# Substitutions in a minibinder against a DUF4274 domain-containing protein

The target is a DUF4274 domain-containing protein from Gammaproteobacteria.

Target sequence: MTLFIHVPRDATPETLWHMCLDYNWDDGFAFPQAIADHPNCDLAVALELFWLSNAISIYLGEVSNGAYNADWRCFCSSITQRILSGHYVQGATSFQVPLTKVQIYKYRKLGVPSLLLGGSWSV

Starting minibinder: GELDRARYNMSLHNLAIAKDPEEVEELMRRAVRKARRSAAIEEKLERMLRENPEKRELYERVRRELA

All structures and outcomes here are computed predictions, and none has been tested experimentally.

## Isoleucine 17 to tyrosine, lysine 44 to methionine

This variant ranks far worse than the starting design, which remains the working design. In the original binder, Ile17 in helix 1 rests against target Val63, and Lys44 in helix 3 hydrogen-bonds to the backbone of target Asp26. Tyrosine is bulkier and methionine cannot donate that bond, but the variant has no reliable placement to show which matters.

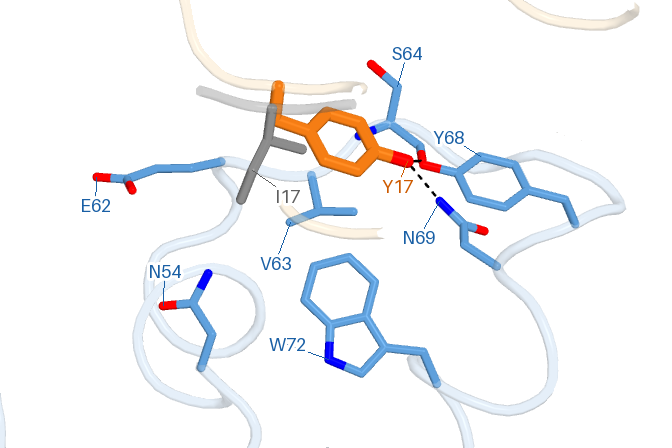
Isoleucine 17 to tyrosine near target Val63 and Tyr68, with the old side chain gray, the new one orange and target residues blue. Here and below, any dashes link polar atoms that lie close in one sampled model; the text follows the consensus of the predictions, so the two can differ.

## Alanine 40 to glutamate, glutamate 51 to arginine

Computed binding drops sharply, and the binder's position becomes uncertain. Both sites lie in helix 3. Ala40 only grazes the target, whereas Glu51 lies along target Gly66, Ala67 and Tyr68 and hydrogen-bonds to the backbone of the latter two. Arginine reverses the charge and may not suit that loop.

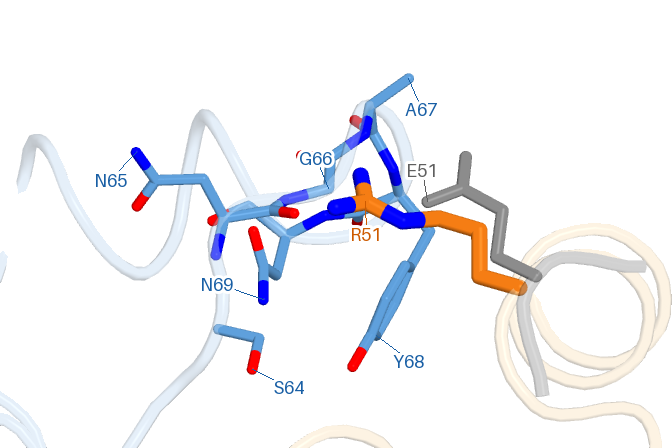
Glutamate 51 to arginine by target Gly66, Ala67 and Tyr68, with the variant overlaid on the earlier pose.

## Alanine 6 to arginine, isoleucine 17 to tyrosine

The pair is predicted to be very harmful, leaving no dependable pose. Ala6, in the binder's opening loop, touches target Leu52, a hydrophobic neighbor that may not welcome a long, charged side chain. Tyr17 again replaces the isoleucine against target Val63, making it suspect, although it is not tested alone.

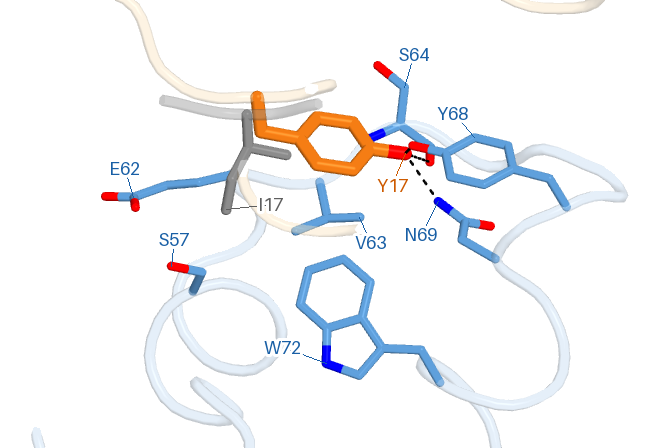
Isoleucine 17 to tyrosine beside target Val63, Tyr68 and Trp72.

## Glutamate 2 to lysine, isoleucine 41 to leucine

The modelled interaction gets weaker. Binder loop position 2 only brushes target Leu21 with either residue, and Leu41 in helix 3 meets target Asp26 as isoleucine does. Their surroundings shift, however. Binder Leu12 trades its packing on target Asp26 for Tyr68, Lys44 leaves the Asp26 backbone for a salt bridge with target Asp71, and Lys34 stops packing against target Asn24.

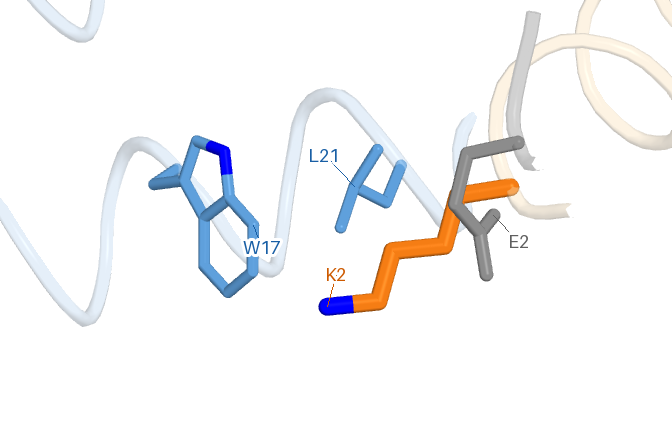
Glutamate 2 to lysine near target Trp17 and Leu21.

## Leucine 3 to asparagine, isoleucine 41 to leucine

Together these are expected to reduce affinity greatly. Leu3 in the binder's opening loop leans on target Pro98, which the polar asparagine hardly reaches. Leu41 keeps its contact with target Asp26, but binder Leu12 and Lys44 shift as before. A new salt bridge from binder Arg5 to target Asp22 does not compensate.

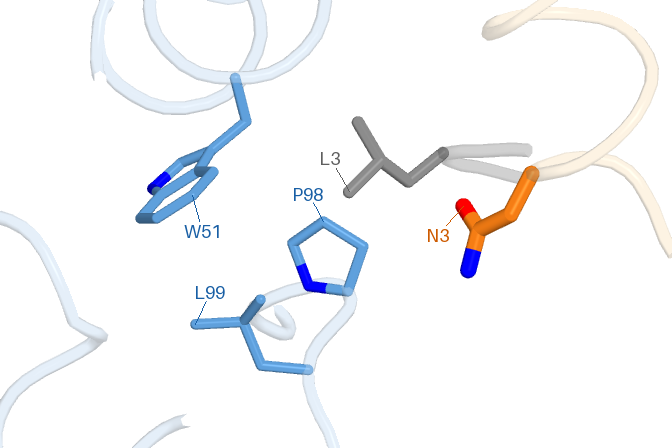
Leucine 3 to asparagine near target Trp51, Pro98 and Leu99.

## Asparagine 9 to glutamine, serine 11 to glutamate

The variant ranks much worse and finds no convincing pose. In the working design, loop residue Asn9 makes main-chain hydrogen bonds with target Trp25 and Asp26. Ser11, at the start of helix 1, bonds to that aspartate through both backbone and side chain. Glutamate would put like charges together, a plausible cause.

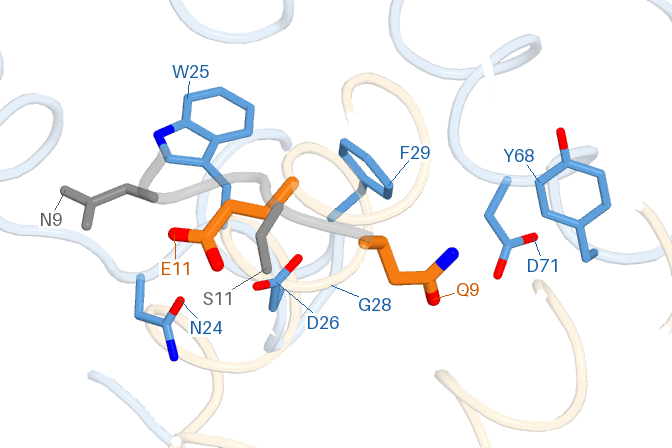
Asparagine 9 to glutamine and serine 11 to glutamate around target Trp25 and Asp26, overlaid on the earlier pose.

## Alanine 6 to serine, serine 11 to arginine

Computed binding again falls steeply, with no trustworthy placement. Serine makes the binder's contact with target Leu52 more polar, while arginine removes the hydroxyl bonded to target Asp26. Since both charges fare badly at position 11, small size and hydrogen-bond geometry may matter most, though each comes with a second substitution.

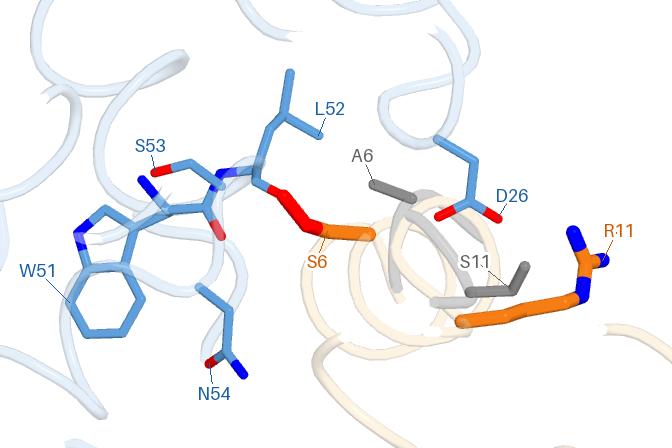
Alanine 6 to serine and serine 11 to arginine near target Leu52 and Asp26.

## Leucine 12 to histidine, histidine 13 to alanine

The modelled interaction gets far weaker, and the pose is unresolved. In helix 1, Leu12 covers target Asp26 and bonds to it through its backbone, while His13 nestles among target Phe29, Tyr68, Asn69 and Trp72. Alanine would leave this largely aromatic site unfilled, though His12 may also contribute.

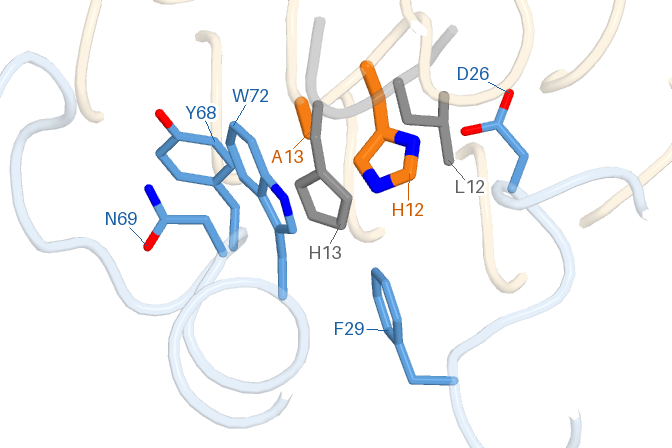
Leucine 12 to histidine and histidine 13 to alanine among target Asp26, Phe29, Tyr68 and Trp72.

## Alanine 16 to isoleucine, isoleucine 41 to leucine

This combination is predicted to be strongly harmful. Ile16 in helix 1 still touches target Tyr68, perhaps crowding it, and Leu41 still touches target Asp26. Binder Leu12 and Lys44 once more shift toward target Tyr68 and Asp71. Every Leu41 variant shows this rearrangement, suggesting that isoleucine's shape helps hold the binder around Asp26.

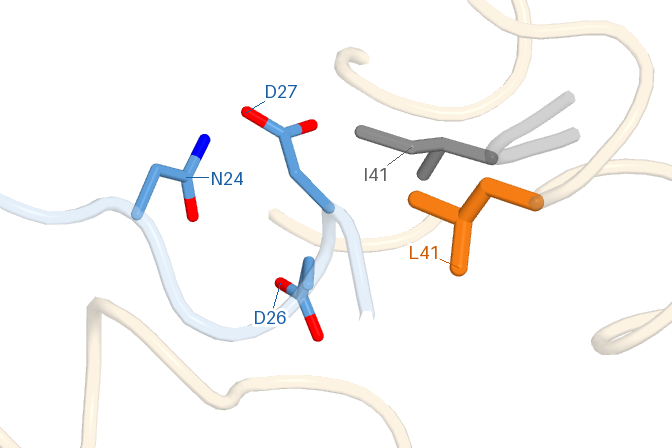
Isoleucine 41 to leucine beside target Asn24, Asp26 and Asp27.

## Methionine 10 to phenylalanine, arginine 47 to alanine

The result ranks far worse. Binder loop position 10 sits among target Trp25, Phe29, Ser53 and Trp72 with either side chain, and position 47 in helix 3 stays at the fringe of target Tyr68. Binder Glu51 loses its packing against target Ala67. These contacts hardly explain the drop, though flexible methionine may fit better than a rigid ring.

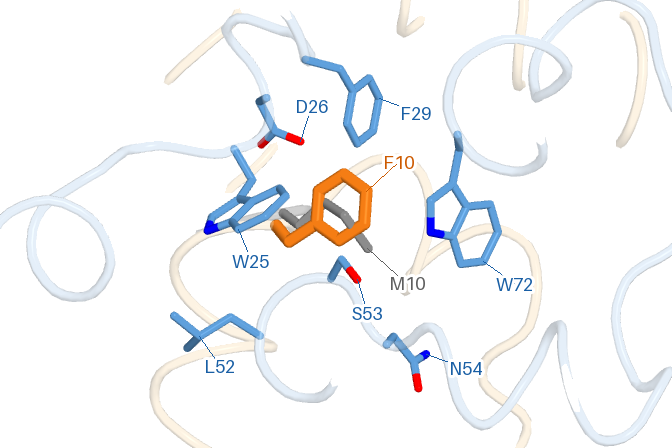
Methionine 10 to phenylalanine among target Trp25, Phe29, Ser53 and Trp72.

## Asparagine 9 to tyrosine, histidine 13 to serine

A large loss of affinity is expected, and the binder cannot be placed with confidence. Tyrosine adds bulk where the binder's main chain pairs with target Trp25 and Asp26. Serine, like alanine, is probably too small to replace His13 against the target's aromatic rings.

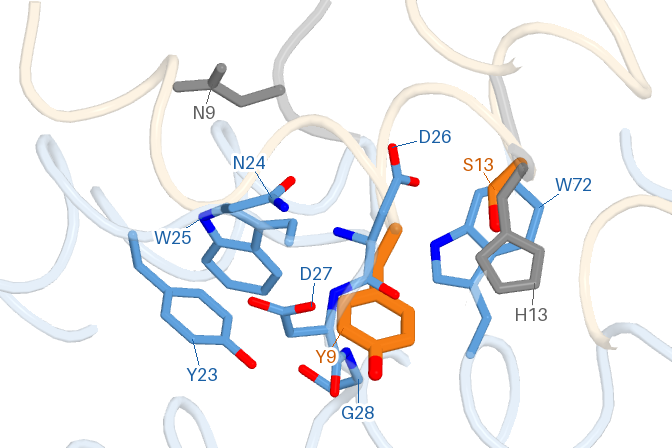
Asparagine 9 to tyrosine and histidine 13 to serine near target Trp25, Asp26 and Trp72, overlaid on the earlier pose.

## Asparagine 9 to histidine, glutamate 51 to histidine

Computed binding goes far down, without a credible pose. Binder Glu51's hydrogen bonds to the backbone of target Ala67 and Tyr68 may need a carboxylate. Asn9 bonds through its main chain, so its side chain could matter by shaping the loop. Neither effect is isolated.

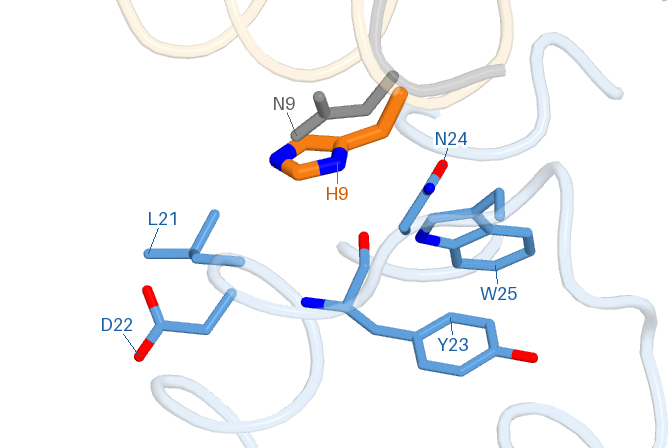
Asparagine 9 to histidine near target Tyr23, Asn24 and Trp25.

## Leucine 12 to isoleucine, asparagine 14 to glutamine

These conservative helix 1 substitutions rank much worse. Ile12 retains the packing and backbone bond to target Asp26, and Gln14 keeps the hydrogen bond to target Asn54 while also packing against it. The contacts do not account for the loss.

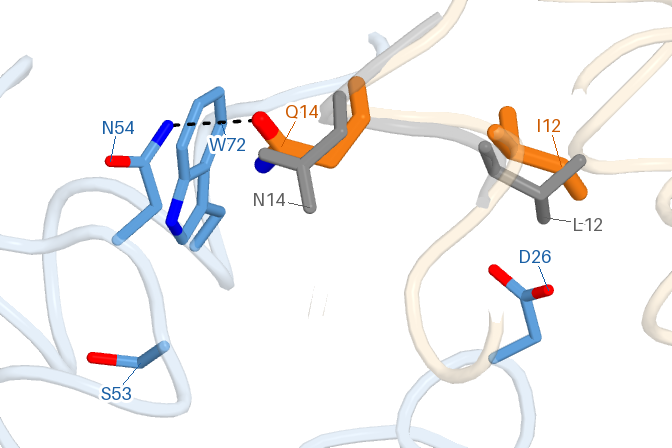
Leucine 12 to isoleucine and asparagine 14 to glutamine near target Asp26 and Asn54.

## Arginine 7 to asparagine, lysine 44 to arginine

The modelled interaction gets stronger, and both substitutions enter the working design. Binder loop residue Arg7 has no consistent partner, whereas Asn7 lies against target Leu52 and hydrogen-bonds to its backbone. Arg44 preserves lysine's bond to the backbone of target Asp26.

Binder Arg5 gains contact with target Leu99, while Ala6 leaves Leu52 and Asn9 loses its main-chain bond to Asp26. A better-seated loop could explain the gain, but Arg44 may share the credit.

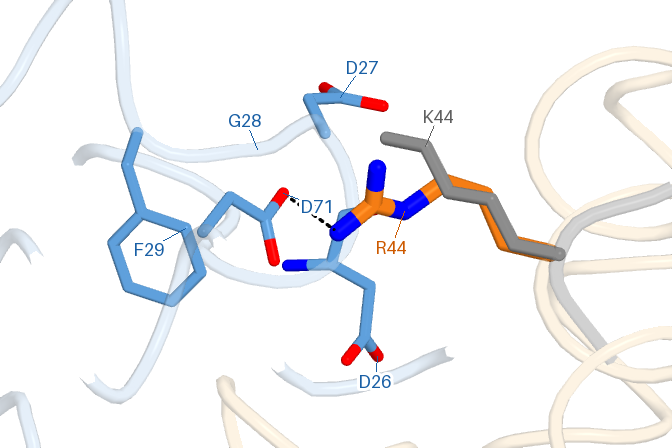
Lysine 44 to arginine near target Asp26, Asp27 and Asp71.

## Aspartate 4 to leucine, asparagine 7 to valine

This pair is predicted to be helpful and is carried into the working design. In the binder's opening loop, Asp4 scarcely reaches target Gln103, but Leu4 settles against target Trp51 and Leu99. Val7 gives up the bond to target Leu52 and rests on Asn54, and binder Arg5 leaves Leu99.

Covering a hydrophobic patch with leucine is a likely source of the gain, although the substitutions are not separated. The Asn7 hydrogen bond appears dispensable in this setting.

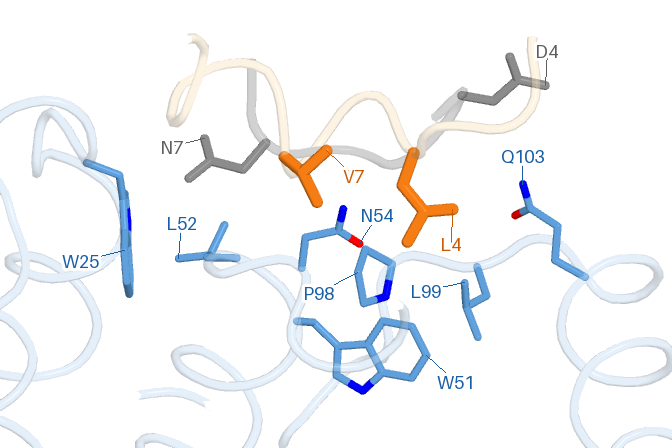
Aspartate 4 to leucine and asparagine 7 to valine near target Trp51, Leu99 and Asn54.

## Leucine 4 to methionine, isoleucine 41 to histidine

The variant ranks far worse than the working design and is not kept. Met4 loses leucine's hold on target Trp51 and Leu99. His41 still meets target Asp26, but binder Leu12 stops packing there. Binder Val7 leaves target Asn54, and Asn9 swaps a bond to the target's Tyr23 backbone for one to Asp26. Both regions seem disturbed, so either substitution could be responsible.

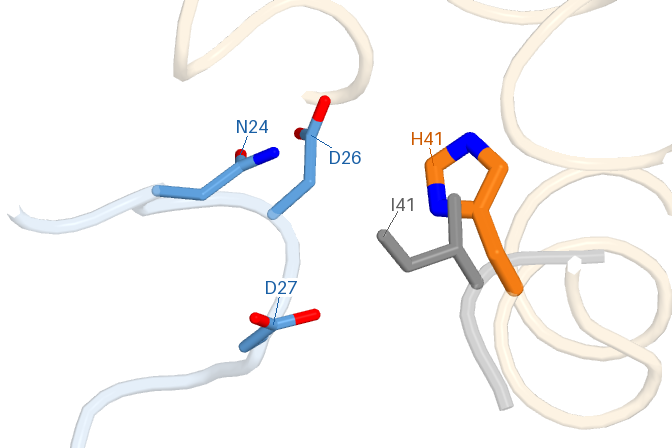
Isoleucine 41 to histidine beside target Asn24, Asp26 and Asp27.

## The resulting design

The best design combines aspartate 4 to leucine, arginine 7 to valine and lysine 44 to arginine. It ranks far better than the start, with a confidently predicted interface.

Final sequence: GELLRAVYNMSLHNLAIAKDPEEVEELMRRAVRKARRSAAIEERLERMLRENPEKRELYERVRRELA

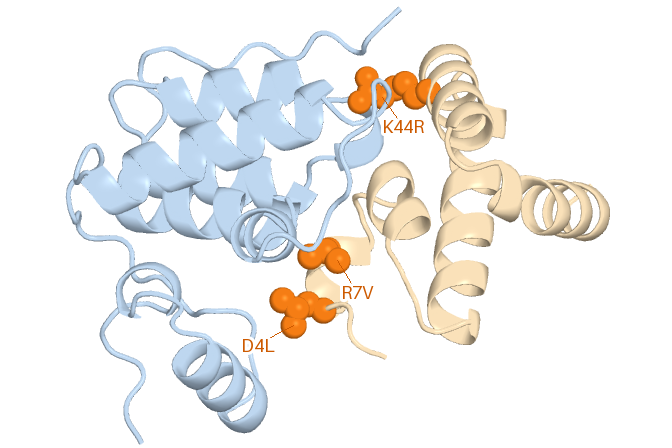
The final complex, with the target pale blue, the binder pale orange and side chains that differ from the start as orange spheres.

## What the target wants from a binder

The predictions favor a close fit around target Asp26. The binder supplies a small hydroxyl at Ser11, packing from Leu12 and Ile41, a salt bridge from Lys34, and a hydrogen-bond donor at position 44, where arginine is retained. Nearby, binder Asn9 bonds to the backbone of target Tyr23 and Trp25.

The target's aromatic site around Phe29 and Trp72 is best served in the models by flexible Met10 and the His13 ring. Binder Asn14 bonds to target Asn54, Ile17 covers Val63, and Ala16, Met48 and Glu51 meet Tyr68, with the glutamate also bonding to the backbone there. In the opening loop, the predictions favor branched hydrophobic residues: Leu4 against target Trp51 and Leu99, and Val7 against Asn54.

They argue against a charge at binder position 11, a small residue at 13, tyrosine at 17, and the replacements tried at 9, 10, 41 and 51. Because all substitutions come in pairs, these cautions are inferences. Even conservative changes can keep every contact and still lower predicted binding.